# Changing a nanobody against UbiX

The starting design is a 122-residue nanobody that rests all three of its CDR loops on the flavin prenyltransferase UbiX. Structures and outcomes here are computed rather than measured, so every verdict on binding is a prediction.

Target sequence: MKRFVLAITGASGVVYGKRLFDCLKSQAEIHVVISERGAELLKIELGLKTSYFKGNNVVLHKTSKINTSIASGSFRLDGMVIVPASMGTIGRISAGVSGNLIERVADVMLKEKRKLIVVPREAPFSTIHLKNLLSLDQAGALILPASPGFYQGQNSVESLVDFVVARIMDQLGVDQDLMPPYEA

Starting nanobody: QVQLQESGGGSVQPGGSLTLSCAASGYTFSLVTMGWFRQAPGKENEGVAAIRRYSLKTTYADSVKGRFTISRDNAKDTVYLRMNSLKPEDTAIYYCASSKYIAGLGDEYDYWGQGTQVTVSS

Backbone model:
């Protein structure tokens, strides 16, 4: 069974994180870490408490507790997704700051050359934002913006969310059926 | 809110055929996999067949392979279970279920119908 870390941080679009969790929980061991601002957005945007993130193969971690198993390079993780990734979180990771569990796990993924997917949701980007995103890309992270496509009949909020979530699942190497197959 | 309504149950003789239908309504976000389950008297709930929304990949319980066919019409939000060569062992209440994600026959499903009775006897 694959092991993933799912981090939800303080950018609009926590629905992407919630939908990814719902799609992964039946096929993976999920370690969920939610920042304080991410928890606020779950309440504001979705009406959800952090206790939503539960299940047989689900562990919910506190961001302040960095001495957990997922913070160790010896604990095997098949991937980490920061969705949505706030530009502040991206900036701290790109600068090598490990002040909380999300930043610490991301640092471990980069140094161990493991899969790290970062899903920014921001418009417009500043030059500082772009430099930080480039730095993470050069360090081996996959930058996967929350920029849904419309070319496969996406005509609802739900289908646009699923466009992005399907892309994340594809990059994690897990099975997904959220997007129609492309046919010539 | 997702709602599932089964129809097409009834009584047939061994060797007979029935087709079950399940109409789904609600948000499309919650309809990734559709499945048929059954519960015979005194037995636990058993997965029968499942079909994915877009790829249309199907899964069957070993006990029904070659006899049952699951299909779906996404334009009508309806799934079907065509049951051929019915045996007395197929007697059960049949339930339609849907999942918001990819789900196999042994996984949890999020939404359930009320069930339809299938009886196979002489």

Numbering runs sequentially along each chain, not by an antibody scheme. In CDR1, Phe29 lies against target Arg19, Glu158 and Asp162, and Val32 against Asp177. In CDR2, Arg52 forms a salt bridge with target Asp175, the backbone of residues 53 to 55 hydrogen-bonds to Asp177, and Tyr54 covers the loop from Asp177 to Pro180. In CDR3, Tyr101 meets target helix residues Asp22 and Cys23, while Ile102 lies along Asp175 to Asp177.

Each mutant is built on, and compared with, the best design so far, called the incumbent.

## S55T/Y101G

How would you evaluate the effect of S55T/Y101G on affinity? Predicted affinity increases, and this mutant becomes the incumbent.

Thr55 keeps serine's hydrogen bonds to target Asp177 and fits more closely against it. Gly101 only grazes Asp22 and Cys23, where tyrosine rested, while CDR1 gains contacts with target Arg19, Glu158 and Ser159. Removing the ring may let the binder settle better, though neither change is tested alone.

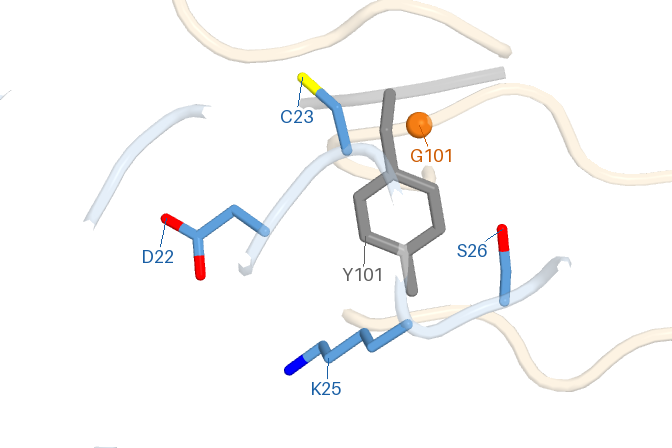
Y101G beside target Asp22, Cys23, Lys25 and Ser26, with the old side chain gray, the new one orange and target residues blue. These views use one predicted model apiece and draw its polar contacts as dashes; the text counts only contacts that most of the models share.

## T55I/E108D

Does T55I/E108D weaken binding? Yes, it is predicted to, so the incumbent stays.

Ile55 still touches target Asp177 and keeps the backbone hydrogen bond, but has no hydroxyl to offer the carboxylate. In CDR3, Asp108 preserves glutamate's hydrogen bond to target Asn56, which makes the missing hydroxyl the likelier cause.

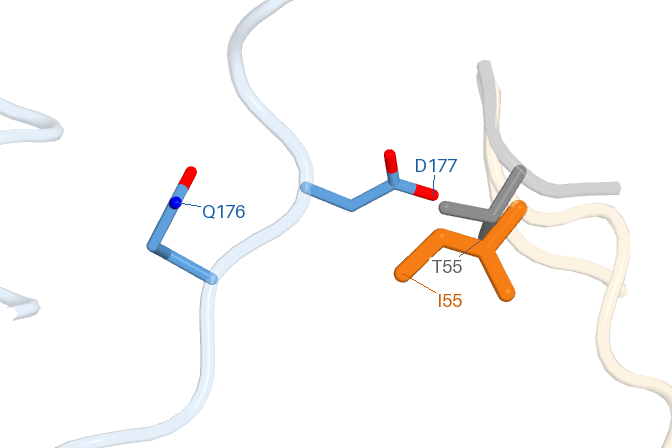
T55I beside target Gln176 and Asp177.

## S30K/Y54K

Might you tell me whether S30K/Y54K makes this a weaker binder? Yes, a far weaker one in the model.

Lys30 loses serine's backbone hydrogen bond to target Arg19 and brings a like charge to that area. Lys54 keeps its backbone bond to Asp177 but lies against only Leu178, giving up Met179 and Pro180. A flexible, charged chain probably covers this nonpolar stretch less well than a ring.

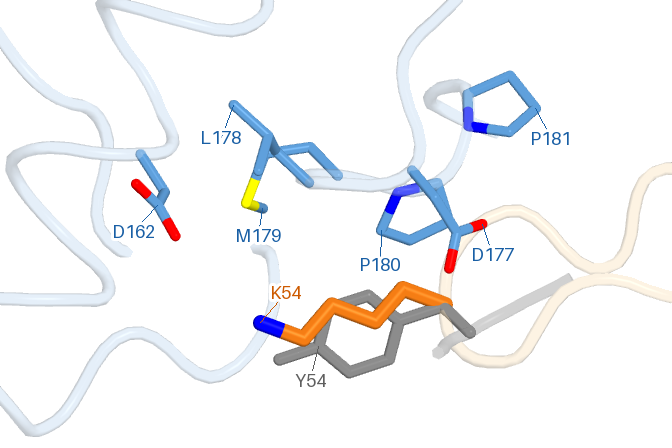
Y54K with target Asp162 and Asp177 through Pro181.

## D107Y/D110R

What does D107Y/D110R do to binding? It weakens predicted binding.

Asp107 only brushes target Ser26, but Asp110 forms a salt bridge with target Lys25, and neither replacement in CDR3 finds a steady partner. Hydrogen bonds from binder Lys100 to target Tyr52 and from binder Glu108 to target Asn56 also disappear. Reversing the charge opposite Lys25 is a plausible cause.

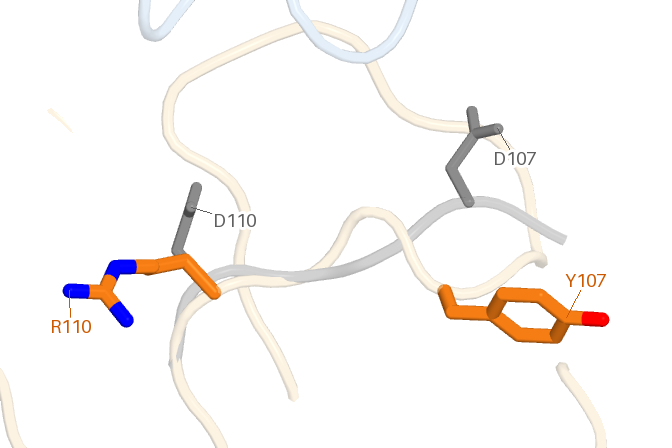
D107Y/D110R, with the old binder laid onto the new pose and no target residue close enough to draw.

## L56G/I102V

How does L56G/I102V affect affinity? Predicted affinity falls sharply, and the model cannot place the binder reliably.

In the incumbent, Leu56 of CDR2 hardly reaches target Asp177, while Ile102 touches Gln176 and hydrogen-bonds through its backbone to Ser26. These contacts do not explain so large a loss, although glycine could loosen CDR2.

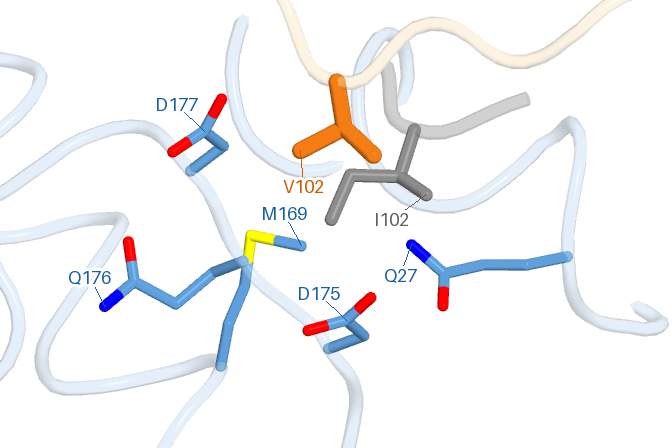
I102V near target Gln27, Met169 and Asp175 through Asp177.

## Y54M/I102Q

Does Y54M/I102Q weaken binding? Yes, greatly, by prediction, and no dependable pose emerges.

Methionine removes the ring that covers target Asp177 to Pro180, and glutamine puts a polar group where isoleucine meets Gln176. Either could spoil the fit, and their effects cannot be separated.

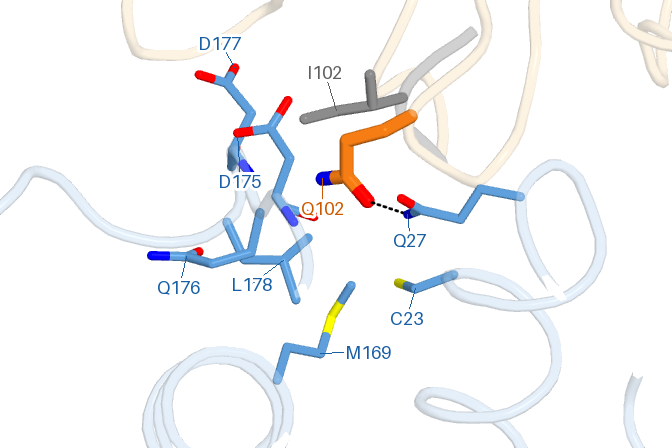
I102Q among target Cys23, Gln27, Met169 and Asp175 through Leu178.

## Y27R/G101Q

I wonder, does Y27R/G101Q make a weaker binder? Yes, it is expected to be weaker.

In CDR1, Arg27 replaces tyrosine's hydrogen bond and close contact with target Glu158 with a salt bridge. Gln101 reaches target Cys23, but neighboring Lys100 loses its salt bridge to Asp22, and Ser30 its bond to Arg19. The new contacts apparently fail to repay those losses.

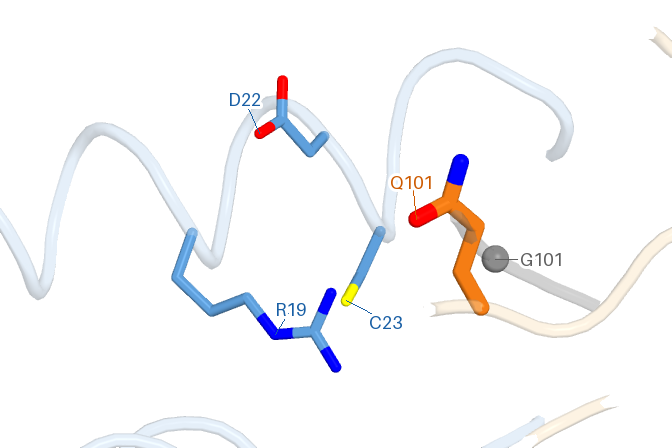
G101Q beside target Arg19, Asp22 and Cys23.

## V32I/K100G

What does V32I/K100G do to binding? Modelled binding weakens.

Ile32 extends valine's contact with target Asp177 to Leu178. Gly100 keeps the backbone bond to target Arg19 but forfeits lysine's salt bridge to Asp22 and hydrogen bond to target Tyr52. Binder Ser30 also lets go of Arg19. The lysine seems useful despite sitting near the like charge of target Lys25.

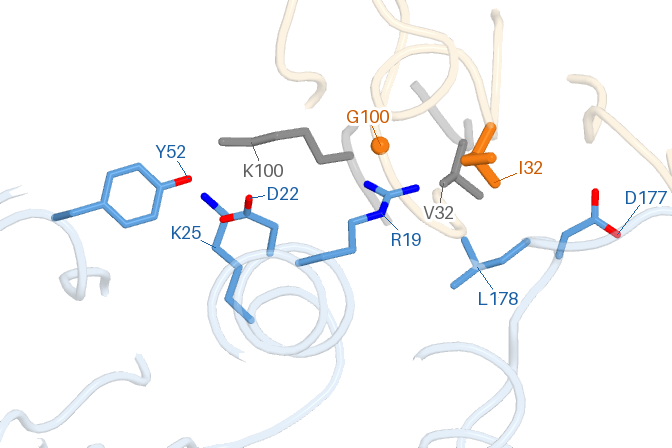
V32I/K100G with target Arg19, Asp22, Lys25, Tyr52, Asp177 and Leu178.

## R52Y/Y54G

How would you assess the effect of R52Y/Y54G on affinity? Predicted affinity drops steeply, with no trustworthy placement.

Binder Arg52 supplies the salt bridge to target Asp175, and Tyr54 covers Asp177 to Pro180. Removing both the charge and that ring probably costs CDR2 much of its hold on this loop.

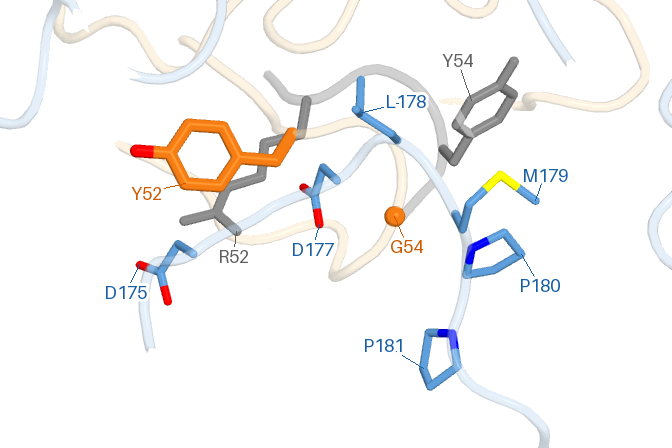
R52Y/Y54G with target Asp175 and Asp177 through Pro181.

## G101L/D107G

Does G101L/D107G weaken binding? Yes, the prediction is much weaker, and the binder's position is uncertain.

Both original residues touch the target only lightly, Gly101 at Asp22, Cys23 and Ser26, and Asp107 at Ser26. Leucine may crowd the helix, or the new glycine may slacken CDR3.

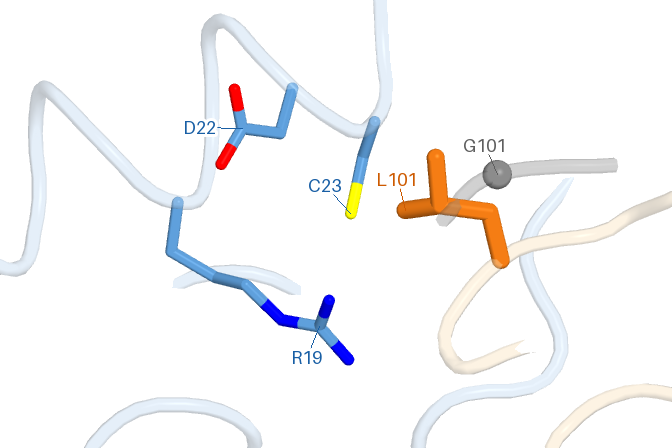
G101L near target Arg19, Asp22 and Cys23.

## Y27N/I102V

Could you tell me if Y27N/I102V makes a weaker binder? Not weaker but stronger, the model predicts, and this becomes the incumbent.

Asn27 gives up tyrosine's contacts with target Glu158, so these appear dispensable. The smaller Val102 keeps the backbone bond to Ser26 and the contact with Gln176, and adds Asp175, perhaps fitting more snugly. Since valine is tolerated here, L56G becomes the main suspect in L56G/I102V.

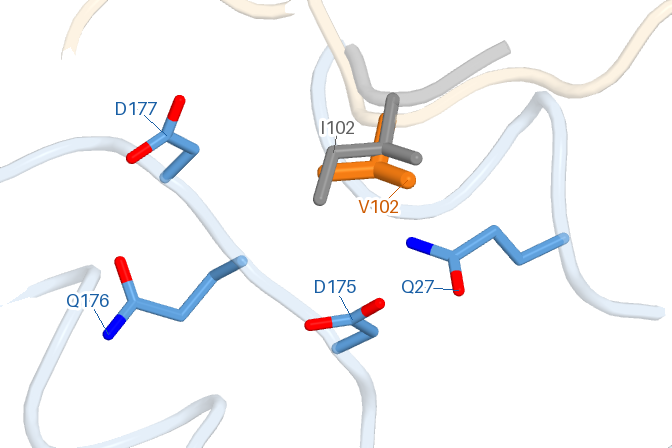
I102V beside target Gln27 and Asp175 through Asp177.

## T33S/G101Y

What does T33S/G101Y do to binding? It greatly weakens predicted binding.

Neither threonine nor serine at CDR1 position 33 holds a steady target contact. The restored Tyr101 presses against target Asp22, Cys23 and Ser26, while binder Lys100 loses Asp22 and target Tyr52. Bulk at 101 seems to displace a more valuable neighbor.

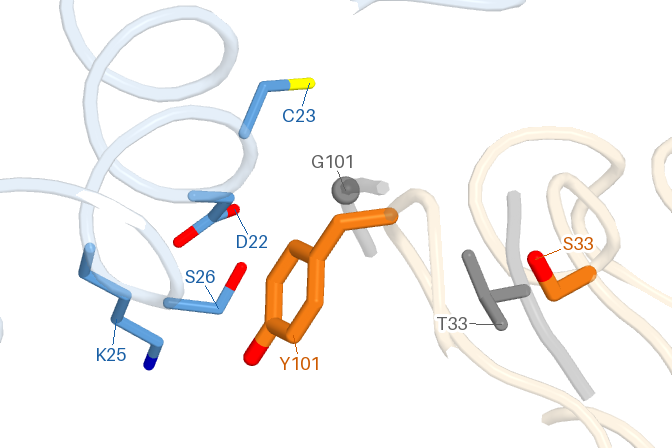
T33S/G101Y with target Asp22, Cys23, Lys25 and Ser26.

## R53K/G101I

What is the effect of R53K/G101I on affinity? Computed affinity decreases sharply.

Lys53 keeps the backbone bond to target Asp177 and no longer has arginine's close approach to the like charge of Arg19, which looks harmless. Ile101 gains contact with target Cys23, but Lys100 again loses Asp22 and target Tyr52, pointing to crowding at 101.

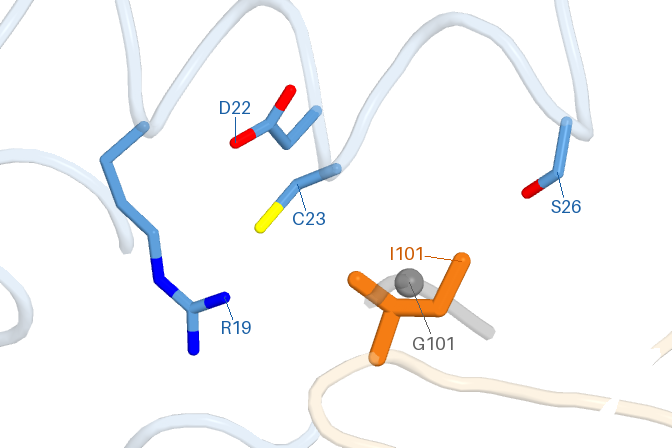
G101I beside target Arg19, Asp22, Cys23 and Ser26.

## Y54R/T55V

Does Y54R/T55V weaken binding? Yes, according to the prediction.

Arg54 retains target Asp177 and Leu178 but not Met179 or Pro180. Val55 has threonine's shape without its hydroxyl, so the side-chain hydrogen bond to Asp177 goes, and binder Val32 loses that residue too. Both changes plausibly contribute.

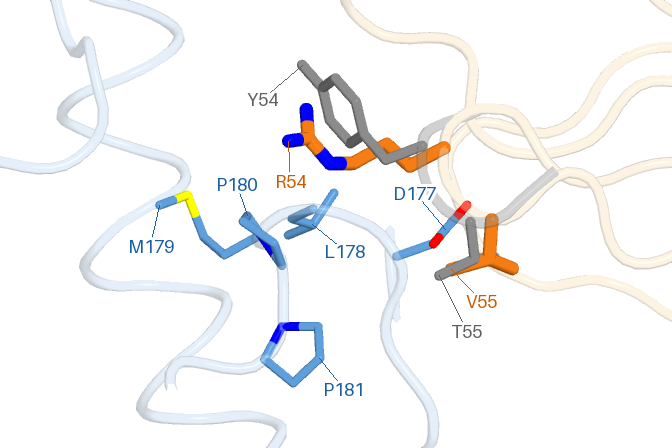
Y54R/T55V along target Asp177 through Pro181.

## G101L/D107G with Asn27 and Val102

Might G101L/D107G make the present incumbent a weaker binder? Yes, it is predicted to be far weaker.

This time the binder adopts a shifted pose. Leu101 lies against target Asp22 and Cys23, and Gly107 has no lasting contact. Binder Lys57 gains a salt bridge to Asp175, but Lys100 loses Asp22 and Val32 loses Asp177, consistent with leucine pushing the binder out of place.

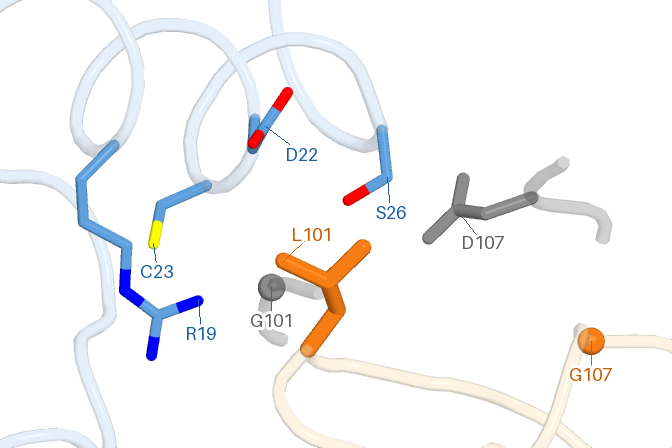
G101L/D107G with target Arg19, Asp22, Cys23 and Ser26.

## T55W/S99Y

What does T55W/S99Y do to binding? Expected binding becomes much weaker.

Trp55 reaches target Pro181 but drops the side-chain hydrogen bond to Asp177. In CDR3, Tyr99 merely skims Asp22, Lys25 and Ser26, where serine brushed Ser26. Lys100 loses its bonds to target Asp22 and Tyr52, and Glu108 its bond to target Asn56. The large rings seem to disturb more than they add.

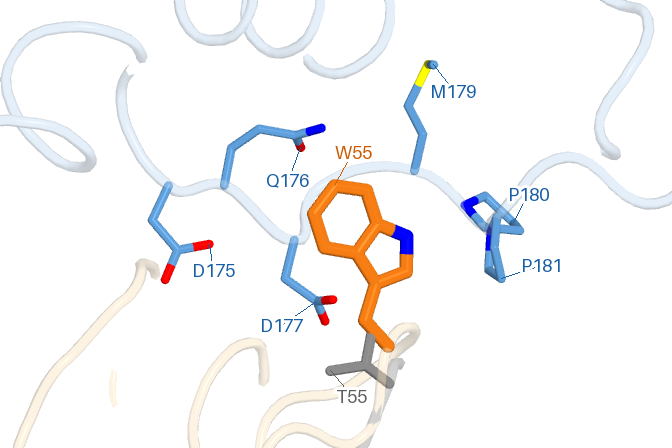
T55W near target Asp175 through Asp177 and Met179 through Pro181.

## Y54E/G101Q

How would you judge the effect of Y54E/G101Q on affinity? Predicted affinity falls a long way, leaving no credible pose.

Glu54 replaces the ring over target Asp177 to Pro180 with a negative charge beside an already acidic stretch. Gln101 adds bulk where glycine just clears Asp22 and Cys23. Either may be responsible.

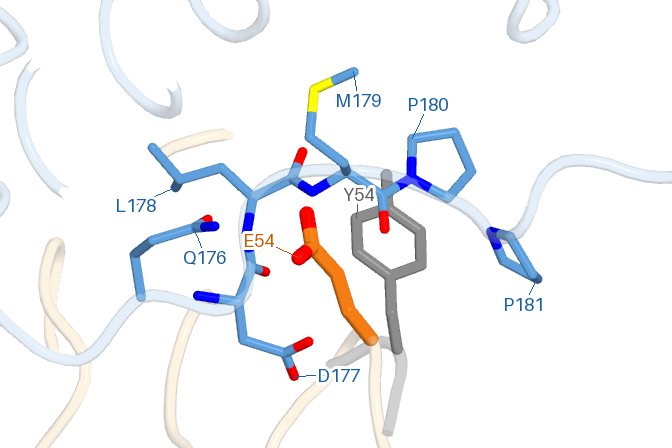
Y54E, with the mutant laid onto the earlier design's pose, beside target Gln176 through Pro181.

## S30D/T55S

Does S30D/T55S weaken binding? No, it is predicted to strengthen it, and this mutant becomes the incumbent.

Asp30 trades serine's backbone hydrogen bond to target Arg19 for a salt bridge. Ser55 loses threonine's closer contact with Asp177 but keeps the hydrogen bonds. The charge pair is the likelier source of the gain, though it is not isolated.

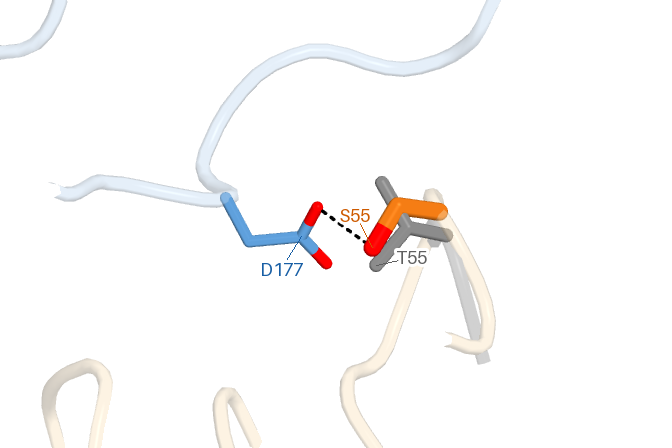
T55S beside target Asp177.

## What UbiX wants from a binder

The best design overall carries Y27N/S30D/Y101G/I102V, with position 55 back to serine. Its predicted binding is far better than the starting design's, and its interface is modelled with confidence.

Final nanobody: QVQLQESGGGSVQPGGSLTLSCAASGNTFDLVTMGWFRQAPGKENEGVAAIRRYSLKTTYADSVKGRFTISRDNAKDTVYLRMNSLKPEDTAIYYCASSKGVAGLGDEYDYWGQGTQVTVSS

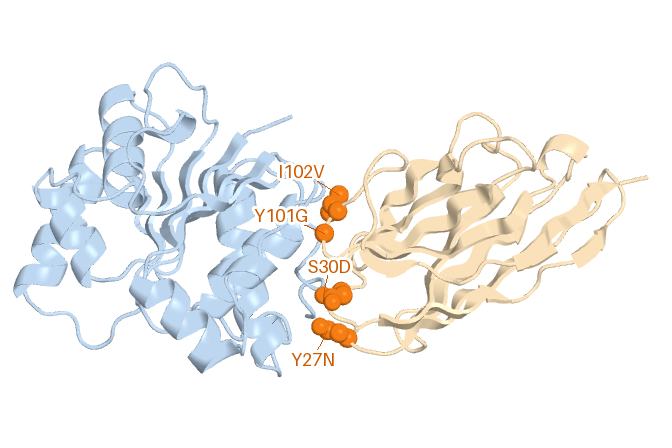
The final complex, with the target pale blue, the binder pale orange and side chains that differ from the start as orange spheres.

Because the changes come in pairs, preferences at single positions remain inferences. On the target loop from Asp175 to Pro181, the predictions favor binder Arg52 opposite Asp175, tyrosine at 54 across the nonpolar stretch, and a small hydroxyl-bearing residue, serine or threonine, at 55 for Asp177. A compact valine at 102 suits the space by Gln176.

Along the target helix from Arg19 to Lys25, they favor complementary charges on the binder: Asp30 for Arg19, Lys100 for Asp22 and Asp110 for Lys25. Glycine at 101 appears to leave Lys100 room to pair. Binder Phe29 rests on target Glu158 and Ser159, and Glu108 bonds to target Asn56, while position 27 needs no steady contact.

The predictions argue against bulk at 101, replacing Tyr54, losing the hydroxyl at 55, positive charge at 30 or 110, and probably glycine at 56. A new contact tends not to pay when it costs Lys100 its hold on Asp22.